# Side-chain swaps in a minibinder against fluoroacetyl-CoA thioesterase

The target is a bacterial fluoroacetyl-CoA thioesterase.

Target sequence: MVDFARYIPPDASAETQRRVSKAMSVNPPRRPGGEVLSTPALVLVMERTCVRACQRYLPPGFTTVGYHLDVRHLAPLRMGEVVRVRARLEALEGNKLTFQVEAFGPNGQKIGEGIHRRAIIPIKG

Starting binder: EDFLEDYKKDFVEFLKENEGVTDSDILSVEAKEKGDEYYLEFKFRDKNGNEVEIRVYFRKDILV

Folding the sequences together gives this model.
């Protein structure tokens, strides 16, 4: 088995920023200007930020797949506002990565937080 | 209107579009209220045959 700890720093981290688009939004009150960041879109940005935190360190021929996500969506964020997502590596055990992930709005308001787990696997073919 | 069921449907469709999951790959979908939050749990088999679990807690007042 490859010793992935030789490649991936114990403090691996990343940050992304995304302006909330209409495609990333839901409008539950169904009123003009009611568009807010959807939970699925938040989850996707969180997952992608975790990939960004580790992808550049992987040895050639390897990638990761997500297998566990446990998040809380804590506050609304309007369409047009920016979500800032931060991921940090919390643990690497064998081929398994655990990330702590947080999302923030424009005034530092916490939009979401959670844990994401990924497995390092060989790229096939 | 059943807001939770509509949200569950939208979440499932979003994951199908982004994960390539078909209906036969979905192992379970659960949605319910827990205090001041909604709870969504989604389990599916990815394209590599791995079981994936997603749990999301969504505050009821997140909507403006």
């Amino acid at each position: 088995m490859v010793d992935f700890a030789r490649y991936i720093p114990p403090d691996a981290s990343a940050e992304t920023q995304r302006r909330v688009s209409k495609a990333m939004s839901v409008n539950p009150p169904r009123r003009p200007g009611g568009e807010v960041l959807s939970t699925p879109a938040l989850v996707l940005v969180m997952e992608r930020t975790c990939v960004r935190a580790c992808q550049r360190y992987l040895p050639p021929g390897f990638t990761t797949v997500g297998y566990h996500l446990d998040v809380r969506h804590l506050a609304p964020l309007r369409m047009g506002e920016v979500v800032r997502v931060r991921a940090r590596l919390e643990a690497l055990e064998g081929n398994k990565l655990t990330f702590q992930v947080e999302a923030f709005g424009p005034n530092g308001q916490k939009i979401g937080e959670g844990i994401h787990r990924r497995a390092i696997i060989p790229i096939k073919g | 209107e059943d807001f939770l069921e509509d949200y569950k449907k939208d979440f499932v469709e979003f994951l199908k579009e982004n994960e390539g999951v078909t209906d036969s790959d979905i192992l379970s979908v659960e949605a319910k209220e827990k205090g001041d939050e909604y709870y969504l749990e989604f389990k599916f088999r990815d394209k590599n045959g791995n079981e994936v679990e997603i749990r999301v807690y969504f505050r009821k007042d997140i909507l403006v």

None of these binders has been made or assayed; all structures and binding effects are predictions.

## Round 1: V56S+R59S

Consider V56S+R59S, which is predicted to leave binding about level with the starting design. On the binder's third strand, S56 loses most of valine's contact with target T39. S59 keeps both the backbone hydrogen bond to target H73 and the contact with L74, so arginine seems dispensable here. The starting design remains the current lead.

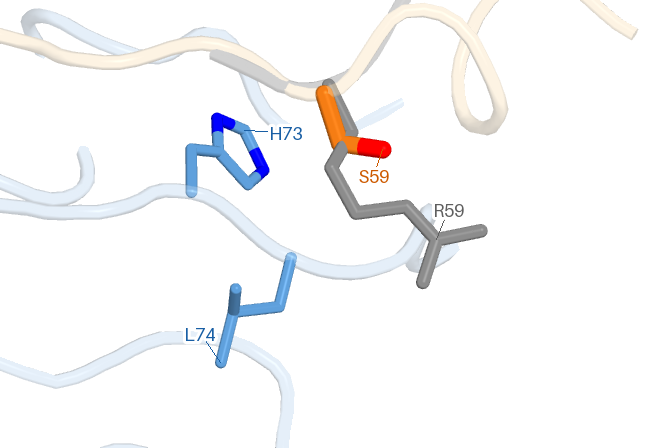
R59S beside target H73 and L74, with the old side chain gray, the new one orange and target residues blue. Each close-up shows one of several predicted models, with close polar atoms joined by dashes; the text counts only contacts that most of the models share.

## Round 2: I62M

The predicted effect of I62M on binding is neutral, and the swap is dropped. In the binder's terminal loop, methionine still meets target H73, A75 and P76 but misses L74. Either hydrophobic side chain appears to serve.

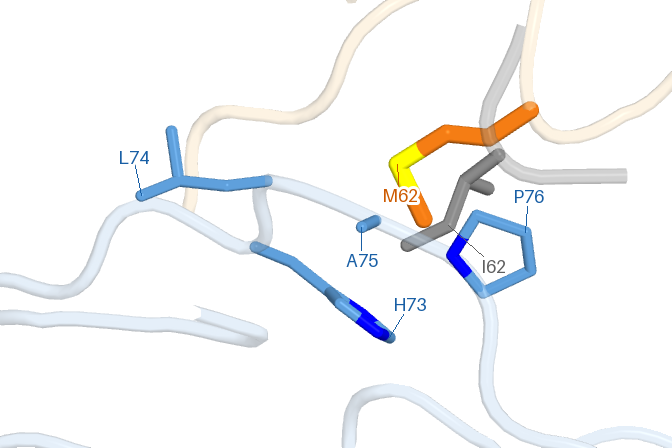
I62M with target H73, L74, A75 and P76.

## Round 3: E19K+I62N

Predicted binding after E19K+I62N is stronger, making this the current lead. On the binder's first helix, K19 replaces a like-charge approach to target E47 with a salt bridge. N62 hydrogen-bonds to the target backbone at H73 and L74 while still touching A75 and P76. Either change could explain the gain.

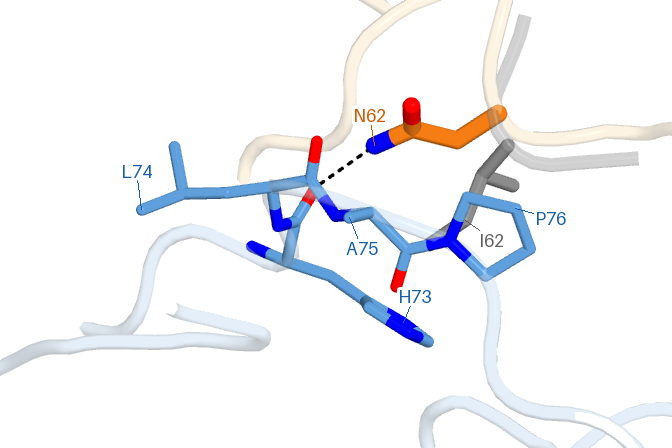
I62N with target H73, L74, A75 and P76.

## Round 4: R55Q

In the R55Q variant, the modelled interaction is weakened, so arginine stays. Glutamine keeps the third strand's backbone hydrogen bonds to target L69 and V71 and still rests against D70. Being uncharged, it cannot form arginine's salt bridge with D70, the likely cost.

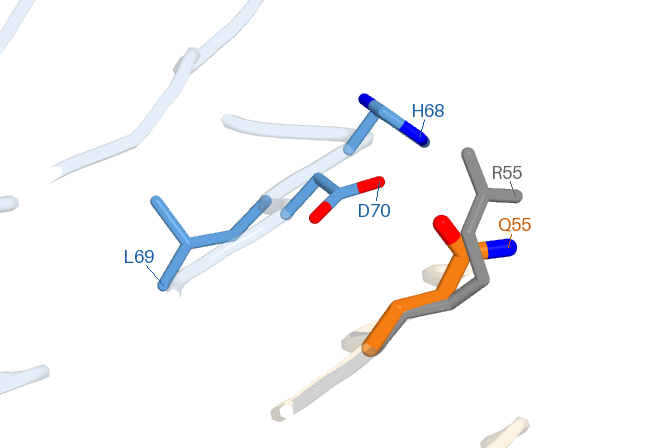
R55Q with target H68, L69 and D70.

## Round 5: N18D+V64Q

With N18D+V64Q, predicted binding goes up, and both swaps are carried forward. The new residues' contacts do not explain this: helical D18 brings a like charge near target E47, and terminal Q64 loses valine's faint touch on P29. Elsewhere, binder F11 gains contact with target V43, and binder L63 with P28, while N62 loses its hydrogen bond to L74.

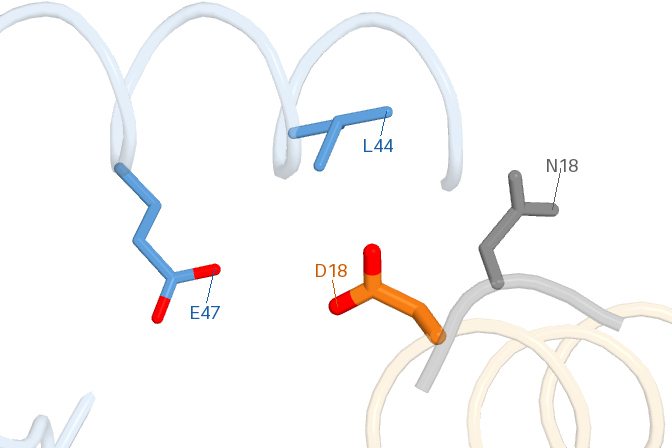
N18D with target L44 and E47.

## Round 6: R55E

By the model's reckoning, R55E binds more weakly than the current lead and is discarded. Glutamate gains a hydrogen bond to target H68, but sets a negative charge beside D70 where the salt bridge was. The new bond apparently cannot compensate.

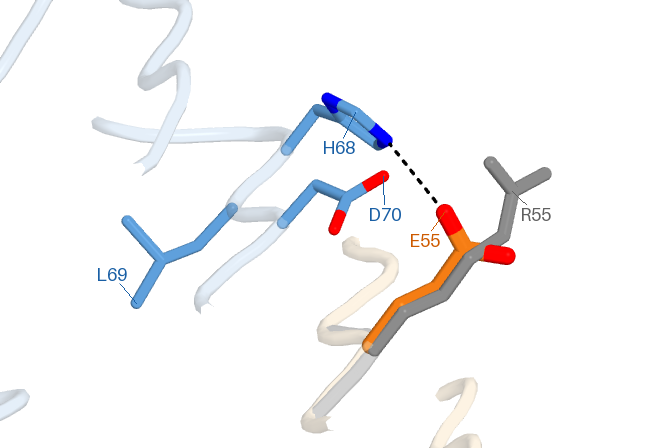
R55E with target H68, L69 and D70.

## Round 7: E53D+R55Q

Consider E53D+R55Q, which is expected to worsen binding and is not kept. The shorter D53 preserves the strand's backbone bonds to target Y67 and L69, while Q55 again forfeits the D70 salt bridge. R55Q was unfavorable alone, so little can be concluded about E53D.

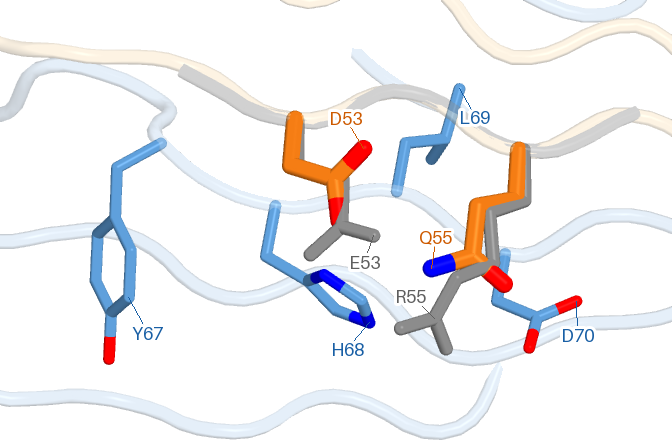
E53D and R55Q with target Y67, H68, L69 and D70.

## Round 8: F14W+L63I

Against the current lead, F14W+L63I reduces predicted binding, and neither swap survives. Helical W14 touches the same target P40, V43 and L44 as phenylalanine, and loop I63 still meets P28. Binder F11 loses contact with target V43, perhaps displaced by the larger ring, though the swaps cannot be separated.

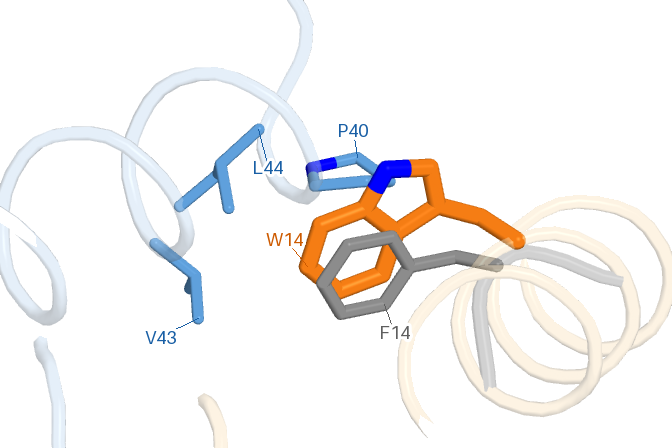
F14W with target P40, V43 and L44.

## Round 9: Y7I+K34D

Computed binding after Y7I+K34D is far weaker, and the current lead stands. Binder Y7, on the helix, lies against target T39 and hydrogen-bonds to it; isoleucine does neither. Position 34, on the binder's first strand, has no lasting target contact with either residue. Losing tyrosine's contacts is a plausible cause, but K34D could act through the fold or overall charge.

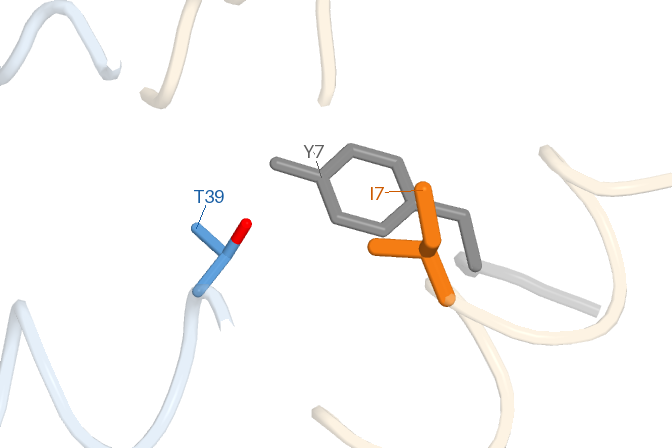
Y7I with target T39.

## Round 10: F14N

In the F14N variant, the predicted interaction is weakened, so phenylalanine is retained. Small, polar asparagine reaches target P40 but not V43 or L44, and binder F11 also loses V43. This patch of target helix seems to need broad hydrophobic cover.

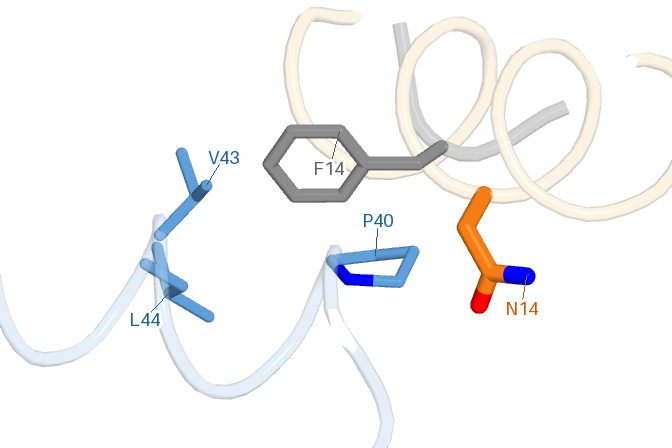
F14N with target P40, V43 and L44.

## Round 11: F58I+N62I

With F58I+N62I, modelled binding goes up, giving a new current lead. On the third strand, I58 keeps contact with target H73 and adds T39. Restored I62 trades a hydrogen bond to the H73 backbone for nonpolar contact across H73, L74, A75 and P76. Better hydrophobic fit is a reasonable inference, without credit to either swap alone.

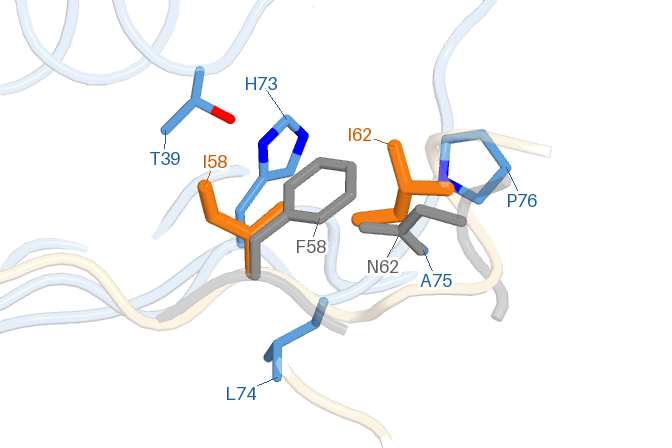
F58I and N62I with target T39, H73, L74, A75 and P76.

## Round 12: D18S+Q64F

By the model's reckoning, D18S+Q64F binds about as well as the current lead, which stays. S18 removes the like charge near target E47, and F64 settles against target P28. Both look helpful chemically, yet together they bring no clear gain.

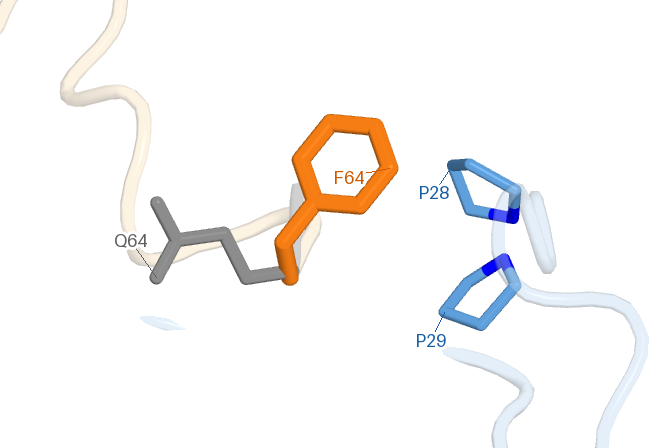
Q64F with target P28 and P29.

## Round 13: N48H

Consider N48H, which is predicted to leave binding essentially alone and is not adopted. In this binder loop, histidine leans on target V65 and I121, which asparagine only grazes. Extra contact here seems to matter little.

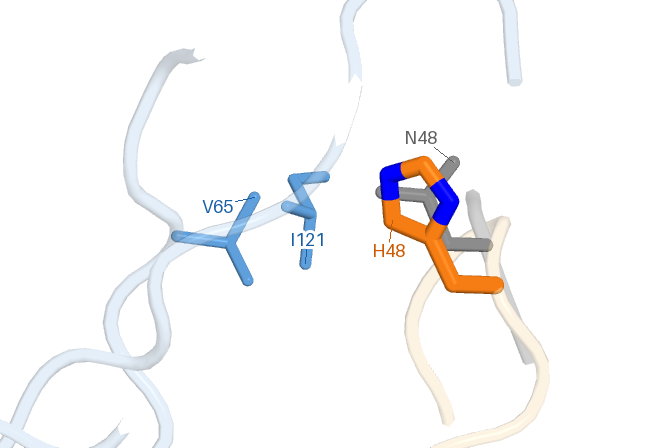
N48H with target V65 and I121.

## Round 14: L63D

The computed effect of L63D is neutral, and leucine remains. Aspartate nearly abandons target P28. Binder F11 and F14 gain contact with target V43, while binder Y7 loses its hydrogen bond to T39 and binder E37 its salt bridge to R72. These shifts may offset one another.

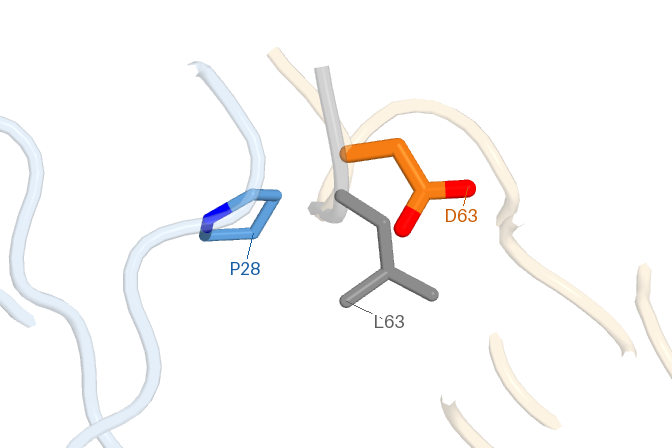
L63D with target P28.

## Round 15: V52A

Predicted binding after V52A is stronger, and this becomes the current lead. On the third strand, alanine touches target Y67 just as valine does. The smaller side chain may let the helix settle differently: binder F3 gains target P29, and F11 and F14 gain V43, although Y7 loses its hydrogen bond to T39.

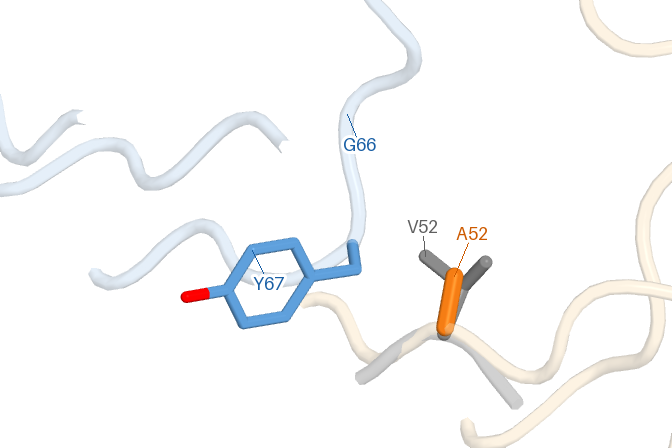
V52A with target G66 and Y67.

## Round 16: D10A

In the D10A variant, the modelled interaction is weakened, so aspartate stays. Helical D10 only brushes target V26 and P40, and alanine brushes P40 alone. Binder F3 also loses target P29, but such small changes offer no firm explanation.

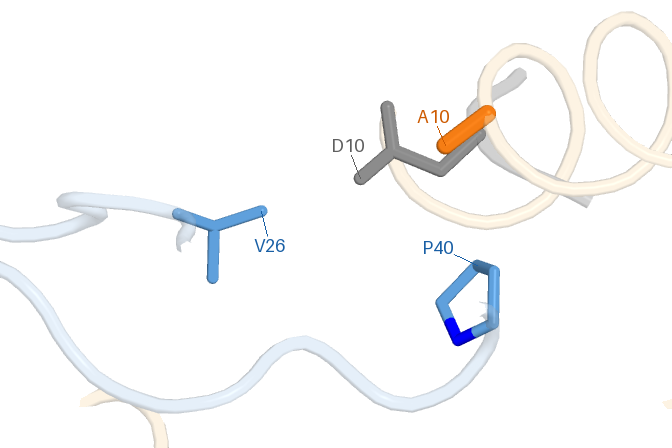
D10A with target V26 and P40.

## Round 17: Y7I+N48H

With Y7I+N48H, predicted binding stays about the same, and the current lead is unchanged. H48 rests on target V65, I7 makes no lasting contact, and binder F3 loses target P29. Y7 only skims target T39 in this background, which may be why replacing it is tolerated. Alternatively, K34D may account for the large drop in round 9.

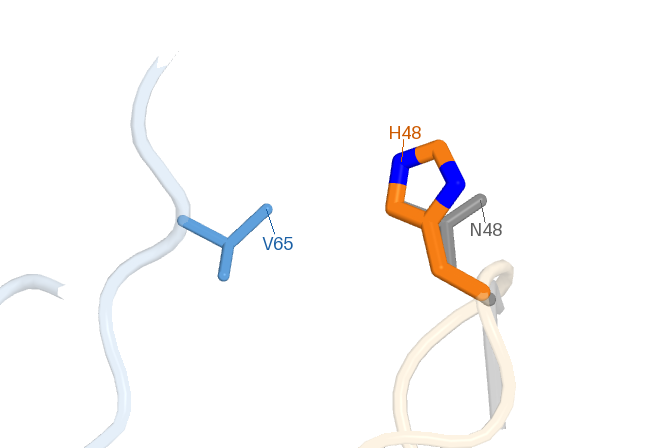
N48H with target V65.

## Round 18: L4P+V56A

By the model's reckoning, L4P+V56A binds more weakly than the current lead and is set aside. A56 loosens the contact with target T39. Position 4 has no lasting target contact, but proline can distort a helix, and neighboring F3 loses target P28 and P29 even as Y7 regains hydrogen bonds to T39. Since serine at 56 was tolerated in round 1, proline is the likelier, though unproven, cause.

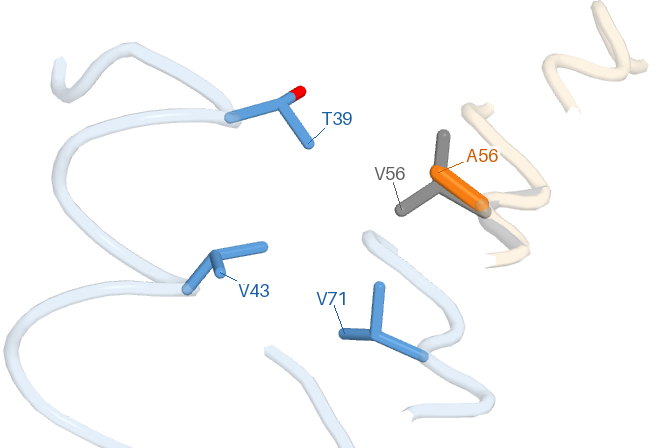
V56A with target T39, V43 and V71.

## Round 19: R55M

Consider R55M, which is expected to worsen binding and is not kept. Methionine preserves the backbone bonds to target L69 and V71 and lies against D70, but forms no salt bridge. As with glutamine and glutamate, the missing positive charge is the probable reason.

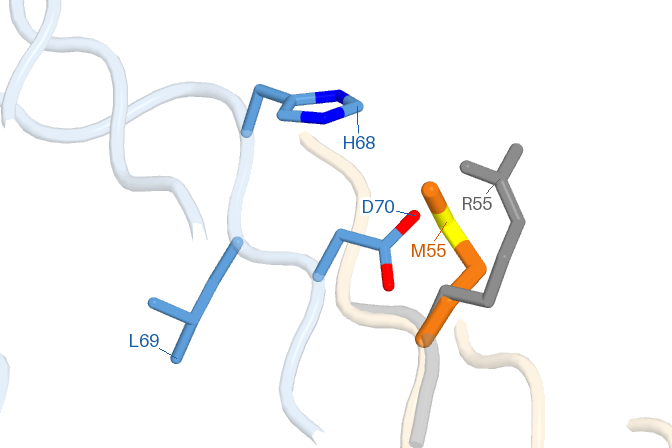
R55M with target H68, L69 and D70.

## The design with N18D+E19K+V52A+F58I+V64Q

The best design comes from round 15. It is predicted to bind far better than the start, with a confidently modelled interface.

Final binder: EDFLEDYKKDFVEFLKEDKGVTDSDILSVEAKEKGDEYYLEFKFRDKNGNEAEIRVYIRKDILQ

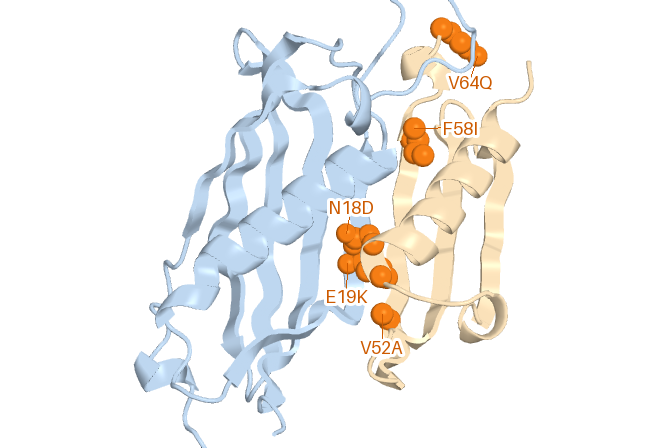
The final complex, with the target pale blue, the binder pale orange and side chains that differ from the start as orange spheres.

## What the target asks of a binder

The predictions favor a strand, binder residues 53 to 59, paired through its backbone with target Y67, L69, V71 and H73. The clearest side-chain preference is arginine at 55, opposite target D70. Small alanine is preferred to valine at 52, and isoleucines at 58 and 62 are favored as a pair, covering target T39 and H73 through P76.

On the binder's helix, the predictions favor phenylalanine at 14 over target P40, V43 and L44, with F11 alongside and F3 against P28 and P29. Binder K19 and E37 supply salt bridges to target E47 and R72, though neither is tested alone. Positions 48, 59 and 63 appear more tolerant.

The predictions argue against neutral or acidic residues at 55, a small polar residue at 14 and alanine at 10. They also disfavor Y7I+K34D, F14W+L63I and L4P+V56A, with the individual causes unresolved.